Let's begin with the surface this nanobody covered: a patch built mostly from beta strands, where valines, isoleucines and threonines lay among a few charged side chains. It belonged to a pyridoxamine 5'-phosphate oxidase putative domain-containing protein from Actinomycetota. Every structure and binding outcome here was computed, not measured.

Here is the target: MSVKIVPDALSEHLLGREFVYLVTHNGERSHVVALRPTINAATLRFEQTGRTPLANVVSNQLVTLTWAPCDEKYAHEHARYSVVADGVAVVDGEAIIVTVTNAVLHRPA

And the starting nanobody: QLQLVESGGGLVQAGGSMRLSCAASRNIETFILGWHRQAPGKQRELVAKIVLKYTIYADSVKGRFTISRDNTKNTVYLQMNSLKVEDTAVYYCAALNYKTLEQYWGQGTQVTVSS

Co-folded model of the target and the binder:
């Protein structure tokens, strides 16, 4: 079950979610790393990702972001849902900047 | 600091075309650039965005609107074709510094599409 999120409103759904998994791809294998970005609207900045995400983004700008469900105490209507987002990434030195193009709240079927 | 000034808005008949320009006060190469709009009684919404070479469009404008940039003139454009009454809004140029995530807005330009 999925509920669409307007990308610019993404941060409204992230209270209580401590980190995000950044999924990058090199055409053969996905790489997943847990990170804590800074965020404004639909744009995230990851300062320290490691070399594999940097190399993957250079070869393939399309990335996926996912946040785990959070505690219902955060008065967040969809706290029990994961957040899943598609994004376009660029490299800035050792940082990765992701602009979200699509996002959903997702609950296992 | 970055200043953004929109121009090119006005009145146009449905089915017509219009081109908006946004002049930036300095170099725009370190910015994610875009256009947003706000119709009366509605919240501001994304229209189009450029992320380096990748362009992103709202579903409601795909195939009709084209965002572009000219770095030598520090200018961002929005070409709007096949305009609809629903496109009536104040259009805002937007720039986000991707190093600091600071967001800058223009003052807006009115676009009115008449039937």
């Amino acid at each position: 079950m999925s509920v669409k999120i307007v990308p610019d409103a993404l941060s409204e759904h992230l209270l209580g979610r401590e980190f995000v998994y950044l999924v990058t791809h090199n055409g053969e294998r996905s790489h997943v790393v847990a990170l804590r970005p800074t965020i404004n609207a639909a744009t995230l900045r990851f300062e320290q990702t490691g070399r594999t995400p940097l190399a993957n983004v250079v070869s393939n700008q399309l990335v996926t972001l996912t946040w785990a469900p959070c505690d219902e105490k955060y008065a967040h209507e969809h706290a029990r849902y994961s957040v899943v987002a598609d994004g376009v990434a660029v490299v800035d030195g050792e940082a990765i900047i992701v602009t979200v193009t699509n996002a959903v709240l997702h609950r296992p079927a | 600091q970055l200043q953004l000034v929109e121009s090119g808005g006005g009145l146009v008949q449905a089915g017509g075309s219009m081109r908006l320009s946004c002049a930036a006060s300095r170099n725009i190469e370190t910015f994610i650039l875009g256009w947003h709009r706000q119709a009366p009684g509605k919240q501001r919404e994304l229209v189009a965005k450029i992320v380096l070479k990748y362009t992103i469009y709202a579903d409601s404008v795909k195939g009709r609107f084209t965002i572009s940039r000219d770095n030598t003139k520090n200018t961002v454009y929005l070409q709007m074709n096949s305009l609809k009454v629903e496109d009536t809004a104040v259009y805002y140029c937007a720039a986000l510094n991707y190093k600091t995530l600071e967001q800058y807005w223009g003052q807006g330009t009115q676009v009115t599409v008449s039937s």

We'll number residues sequentially along each chain. From the binder's CDR2 loop, Val51, Leu52, Tyr54 and Ile56 covered the target's Val88, Val90, Thr99 and Thr101. From CDR3, Leu96, Tyr98, Lys99 and Leu101 met the target between Thr38 and Arg45, and at Asp92 and Ile97. Each variant was made from the best design so far, the current lead.

## Variant 1: L96K

Predicted binding after L96K was weaker. In CDR3, Leu96 had rested against the target's Asn40 and Thr43, and with lysine there the binder could not be placed reliably. Perhaps a charge was costly to shelter between neutral residues. The starting design stayed in front.

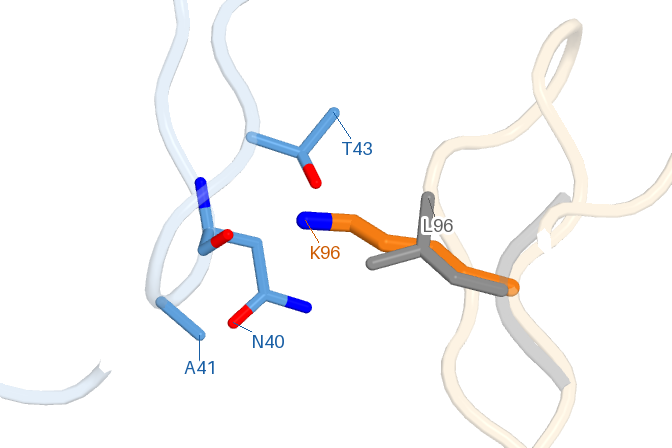
L96K is laid onto the earlier pose, with the old side chain gray, the new one orange, and the target's Asn40, Ala41 and Thr43 blue. Here and below, any dashes link polar atoms that lie close in one sampled model; a bond that most other predictions lack is treated as absent in the text.

## Variant 2: L101E

The computed call for L101E was a loss. The binder's Leu101 had lain across the target's Thr38, Ile39 and Arg45, with a backbone hydrogen bond to Asn40. Glutamate gave no dependable pose. You might expect an acid to suit Arg45, but leucine's nonpolar packing seemed to be worth more.

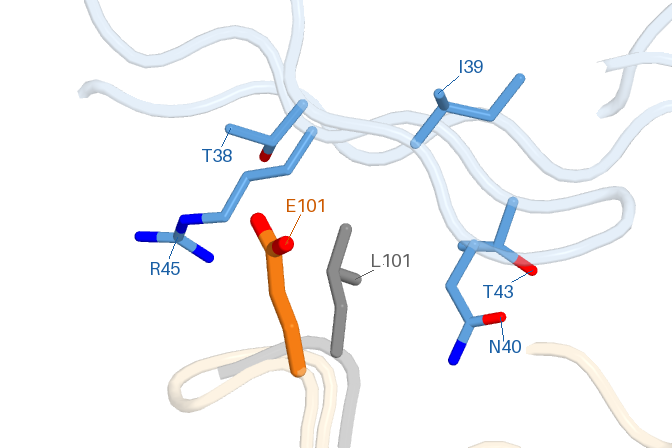
L101E is overlaid on the earlier pose beside the target's Thr38, Ile39, Asn40 and Arg45.

## Variant 3: L52R

The L52R variant was expected to bind more strongly than the current lead. In CDR2, Leu52 had leaned on the target's Val90. Arginine kept that contact and added a hydrogen bond to the backbone of the target's Val91, while the binder's Val51 picked up the target's Val88. A long stem with a polar tip probably let arginine do both jobs, and we carried it forward.

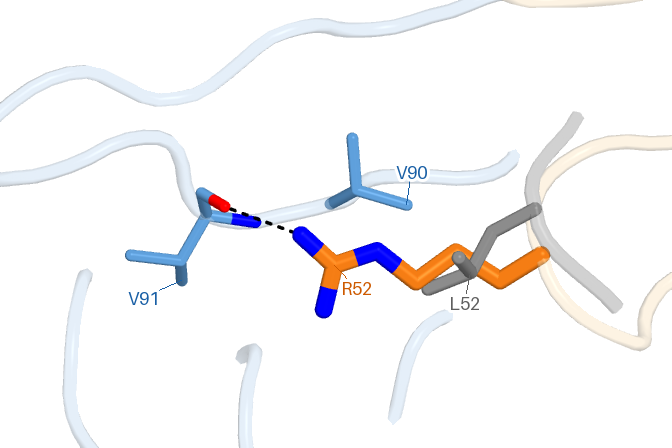
L52R appears beside the target's Val90 and Val91.

## Variant 4: L96Y

With L96Y, the binder's modelled grip loosened greatly. Leu96 had sat against the target's Thr43, and no trustworthy pose emerged with tyrosine. The ring may have been too bulky for that space, so leucine stayed.

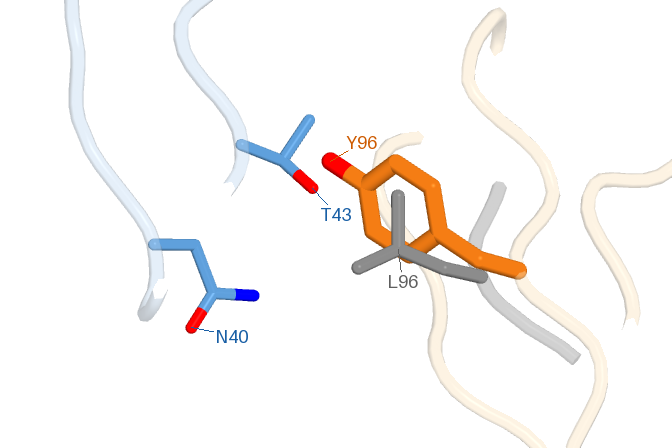
L96Y is shown with the target's Asn40 and Thr43.

## Variant 5: K49L

The predicted effect of K49L was to reduce engagement relative to the current lead. Lys49, in CDR2, had only grazed the target's Ala42 and Thr99, yet leucine left the binder's placement uncertain. Such faint contacts did not explain the loss.

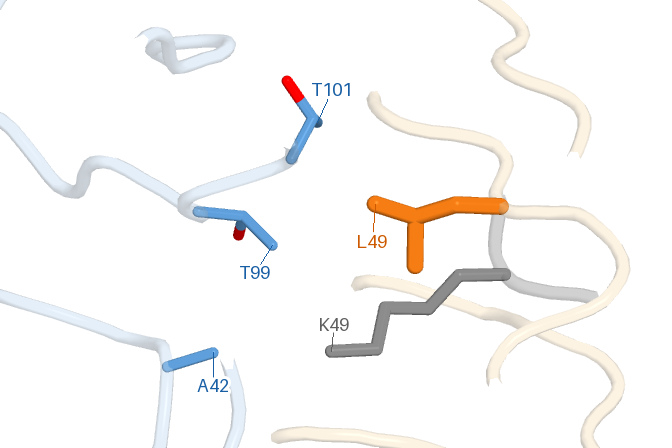
K49L is drawn near the target's Ala42, Thr99 and Thr101.

## Variant 6: I32V, Y98M and L101R

Computed binding after I32V, Y98M and L101R was far weaker, with no reliable pose. Ile32, in CDR1, had merely brushed the target. Tyr98 had packed against the target's Val90 and Ile97, with a backbone hydrogen bond to Arg45, and Leu101 had touched that same arginine. Losing the ring or bringing a positive charge toward Arg45 could have hurt, but we could not separate the three changes.

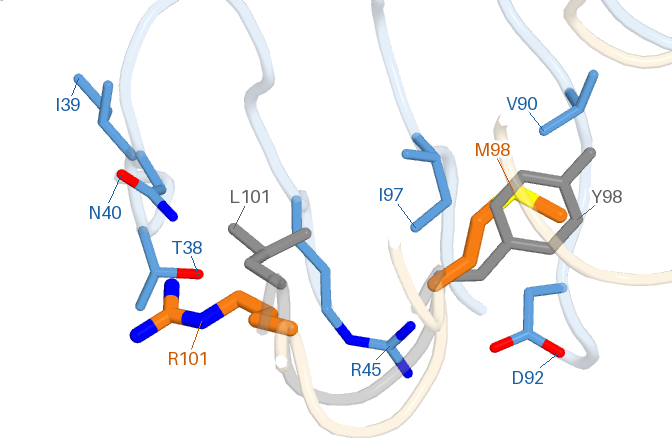
L101R and Y98M are laid onto the earlier pose among the target's Thr38, Asn40, Arg45, Val90 and Ile97.

## Variant 7: V51W

For V51W, the prediction was a large loss. The binder's Val51 had fitted against the target's Val88 and Thr99, and tryptophan yielded no convincing complex. So large a ring probably held CDR2 away from the strands.

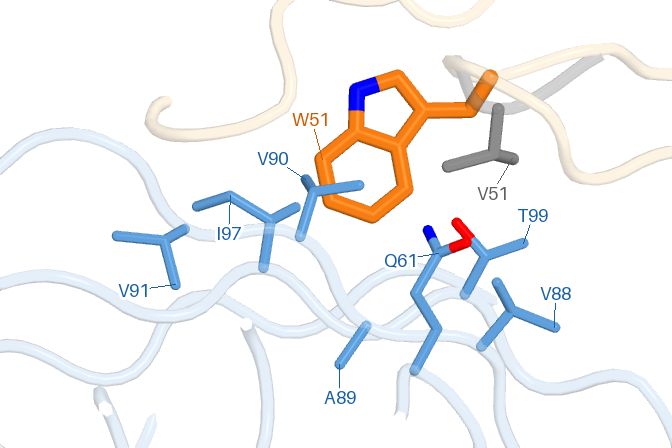
V51W is superimposed on the earlier pose near the target's Val88, Val90 and Thr99.

## Variant 8: Q103E

The Q103E variant was predicted to bind far more strongly than the current lead, and it took over. In CDR3, Gln103 had made no lasting contact, and glutamate only skimmed the target's Asn40 and Ala41. Meanwhile, the binder's Val51 traded the target's Val88 for Val90. The new charge may have shifted how the binder sat, but these contacts hardly accounted for so large a gain.

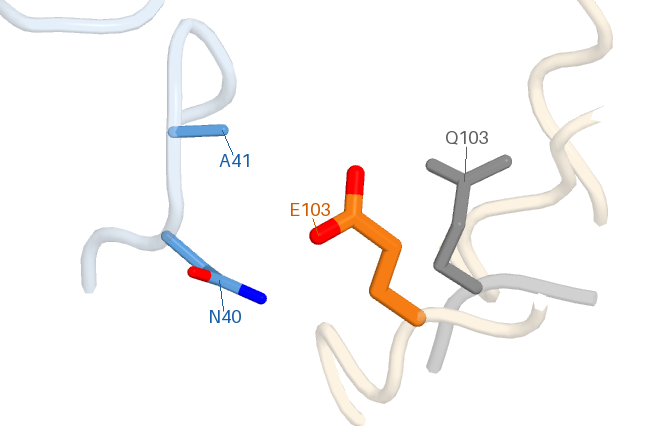
Q103E is seen with the target's Asn40 and Ala41.

## Variant 9: K49R, K99D and L101F

The binder was altered by K49R, K99D and L101F, and its predicted grip became much looser. In the current lead, Lys49 had formed a salt bridge with the target's Asp8, and Lys99 another with Asp92. This variant had no well-defined pose. Aspartate might have repelled Asp92, and phenylalanine might have crowded the space Leu101 had filled, but no single change could be blamed.

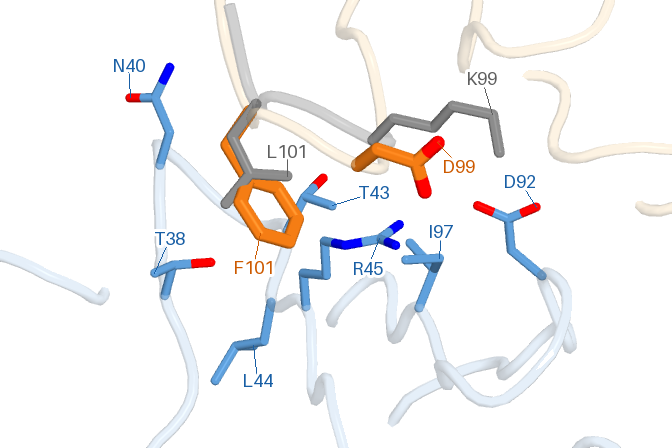
L101F and K99D are overlaid on the earlier pose with the target's Thr38, Asn40, Arg45 and Asp92.

## Variant 10: I32V, Y98F and E102K

Together, I32V, Y98F and E102K improved modelled engagement, and all three entered the current lead. Phe98 kept tyrosine's backbone hydrogen bond to the target's Arg45 and its contacts with Asp92 and Ile97, and it also reached Val90. The binder's Lys99 now lay against Arg45. Val32 remained at the fringe of the interface, and position 102 had no persistent contact before or after. Phenylalanine looked the likeliest contributor, though this variant alone could not establish that.

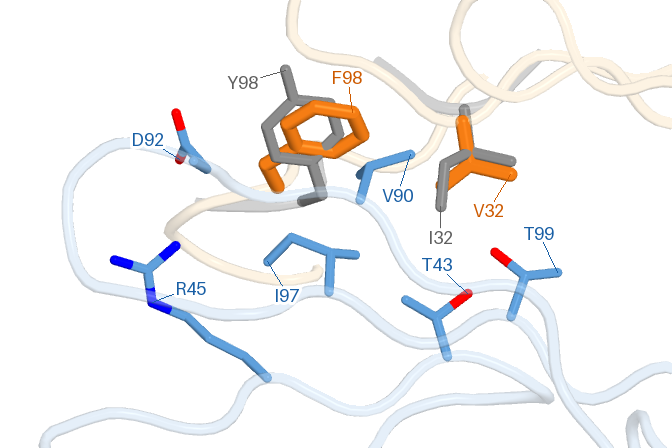
Y98F and I32V appear with the target's Thr43, Arg45, Val90, Asp92, Ile97 and Thr99.

## Variant 11: F98Y

Binding after F98Y was predicted to be far weaker. This reversal isolated position 98 and showed that phenylalanine mattered in the current lead. Yet tyrosine kept the same contacts, and the binder's Leu101 even gained one with the target's Thr43, so the contacts offered no explanation. One possibility was that the hydroxyl sat poorly beside the target's nonpolar Val90 and Ile97.

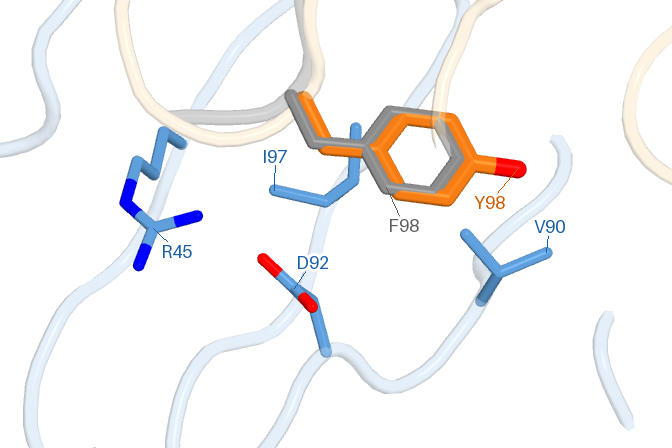
F98Y is shown against the target's Arg45, Val90, Asp92 and Ile97.

## Variant 12: F98I

The computed verdict on F98I was a heavy loss. Isoleucine preserved the backbone hydrogen bond to the target's Arg45 and still met Asp92 and Ile97, but it lost Val90. A shorter, branched side chain apparently could not match the ring's reach, so being hydrophobic was not enough.

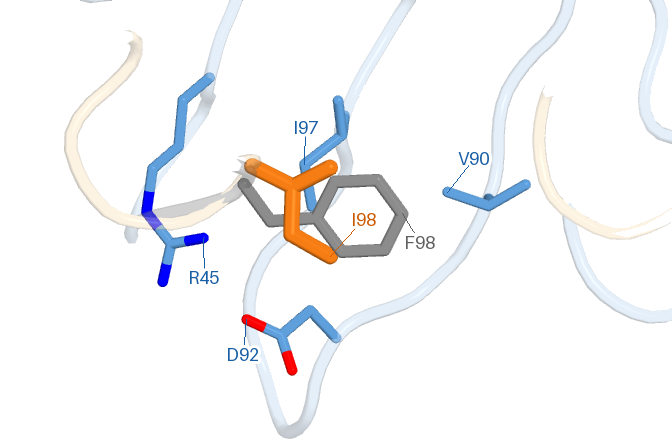
F98I is drawn among the target's Arg45, Val90, Asp92 and Ile97.

## Variant 13: R52L, L96F and F98L

The variant with R52L, L96F and F98L was expected to bind far more weakly than the current lead, and its pose was unresolved. It gave up the arginine that had bonded to the target's Val91, put a ring where leucine had met Thr43, and removed the ring over Val90 and Ile97. Each change echoed an earlier lesson, but their shares of the loss were unknown.

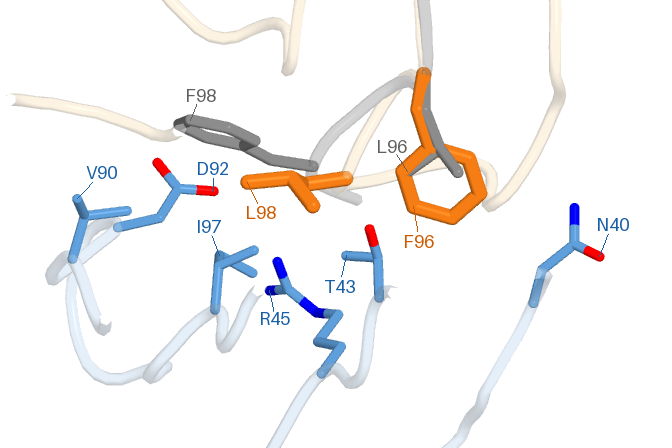
F98L and L96F are laid onto the earlier pose near the target's Asn40, Thr43, Arg45, Val90 and Ile97.

## Variant 14: K99E

With K99E, the binder's computed hold slackened sharply. In this lead, Lys99 had packed against the target's Arg45 without its earlier salt bridge to Asp92. Glutamate also lay against Arg45, so packing did not explain the result. Repulsion from the nearby Asp92 was a plausible cause.

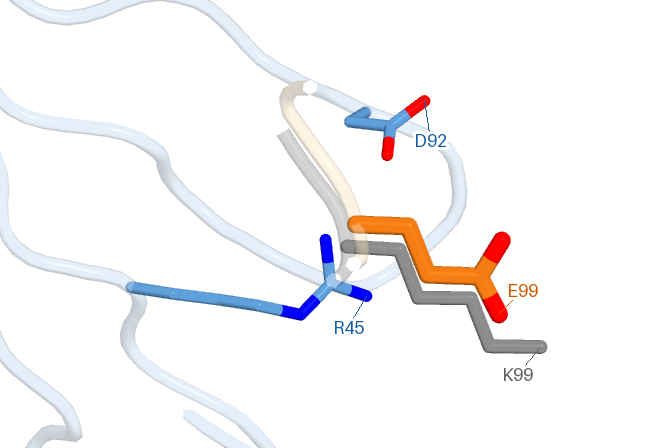
K99E appears with the target's Arg45 and Asp92.

## Variant 15: K49R, Y54Q and L101T

The combined effect of K49R, Y54Q and L101T was a steep drop in predicted engagement, leaving no credible pose. Lys49 had paired with the target's Asp8. Tyr54, also in CDR2, had rested on the target's Gln61 and Val88 and hydrogen-bonded to that glutamine. Leu101 had covered the target's Thr38, Ile39, Asn40 and Arg45. Smaller, polar residues at 54 and 101 likely sacrificed packing, although none of these changes was tested alone.

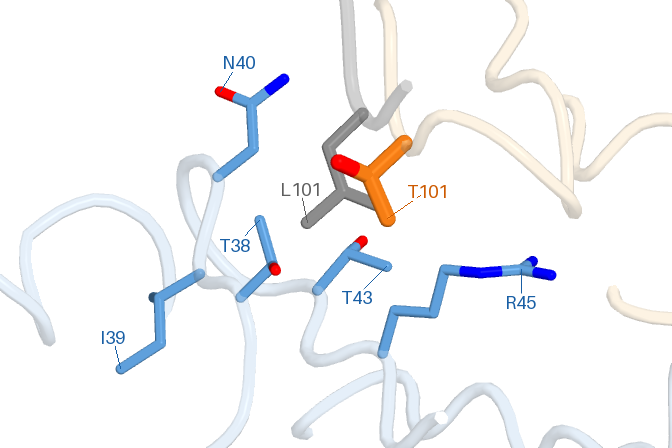
L101T is shown beside the target's Thr38, Ile39, Asn40, Thr43 and Arg45.

## Variant 16: L96Y

Modelled binding after L96Y, now made in the newer lead, was again far weaker. Leu96 had still been touching the target's Thr43, and tyrosine once more left the binder without a dependable placement. The same result in two backgrounds strengthened the suspicion that space here was tight.

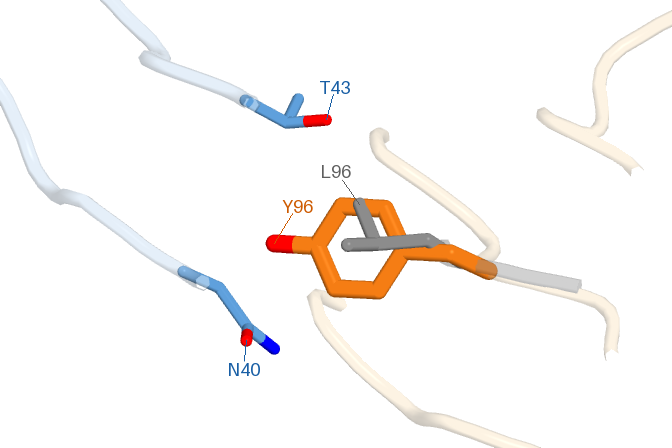
L96Y is seen next to the target's Asn40 and Thr43.

## Variant 17: F98V

The predicted call for F98V was a large loss. Valine held on to the backbone hydrogen bond with the target's Arg45 and the contact with Ile97, but reached neither Val90 nor Asp92. The main chain stayed attached, which suggested that the missing side-chain surface was the trouble.

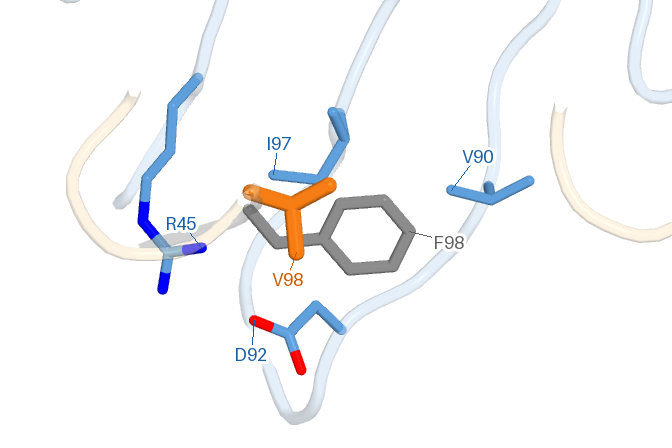
F98V is pictured with the target's Arg45, Val90, Asp92 and Ile97.

## Variant 18: E103D

The E103D variant was expected to bind about as well as the current lead, which therefore kept Glu103. The shorter aspartate still brushed the target's Asn40 but no longer Ala41, and the binder's Leu96 gained a contact with Asn40. Since glutamine had fared much worse than glutamate, charge probably mattered more here than length.

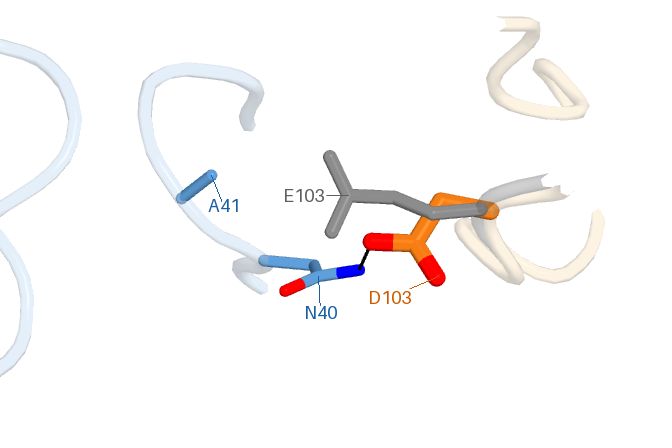
E103D is drawn beside the target's Asn40 and Ala41.

## Variant 19: F98D

The binder was altered by F98D, and its predicted grip was greatly loosened. Aspartate retained the backbone hydrogen bond to the target's Arg45 and still touched Ile97, but it lost Val90 and put a negative charge close to Asp92. Repulsion likely compounded the loss of the ring, and Phe98 stayed.

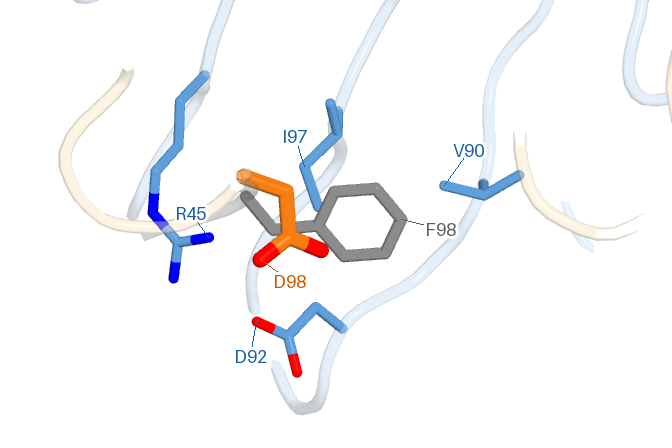
F98D is displayed among the target's Arg45, Val90, Asp92 and Ile97.

## What the predictions favored

The best design overall was variant 10, carrying I32V, L52R, Y98F, E102K and Q103E. It was predicted to bind far better than the start, and its interface was modelled with confidence.

Here is its sequence: QLQLVESGGGLVQAGGSMRLSCAASRNIETFVLGWHRQAPGKQRELVAKIVRKYTIYADSVKGRFTISRDNTKNTVYLQMNSLKVEDTAVYYCAALNFKTLKEYWGQGTQVTVSS

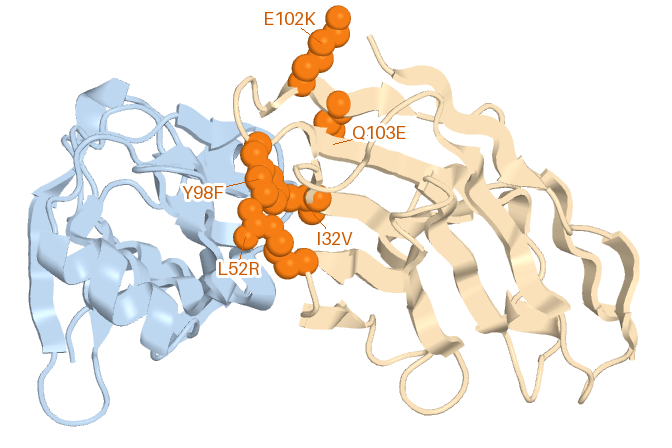
The whole final complex shows the target in pale blue and the binder in pale orange, with side chains that differ from the start as orange spheres.

So what did this target want from a binder? In CDR3, the predictions favored phenylalanine at 98, spread over the target's Val90, Asp92 and Ile97. Tyrosine, isoleucine, valine and aspartate all kept the backbone bond to Arg45 and still did far worse. Leucine was preferred at 96, against the target's Thr43, and at 101, across Thr38, Ile39, Asn40 and Arg45. Lysine was favored at 99, and either acid at 103, despite that position's slight contact.

In CDR2, the predictions favored a compact valine at 51 and an arginine at 52 that could reach the backbone of the target's Val91. Lysine at 49 paired with the target's Asp8. The binder's Tyr54 and Ile56 completed the interface over the target's Gln61, Val88 and Thr101, though neither was probed on its own.

As for what to avoid, the predictions argued against bulky rings at binder positions 51 and 96, lysine at 96, leucine at 49, and acids at 98, 99 or 101.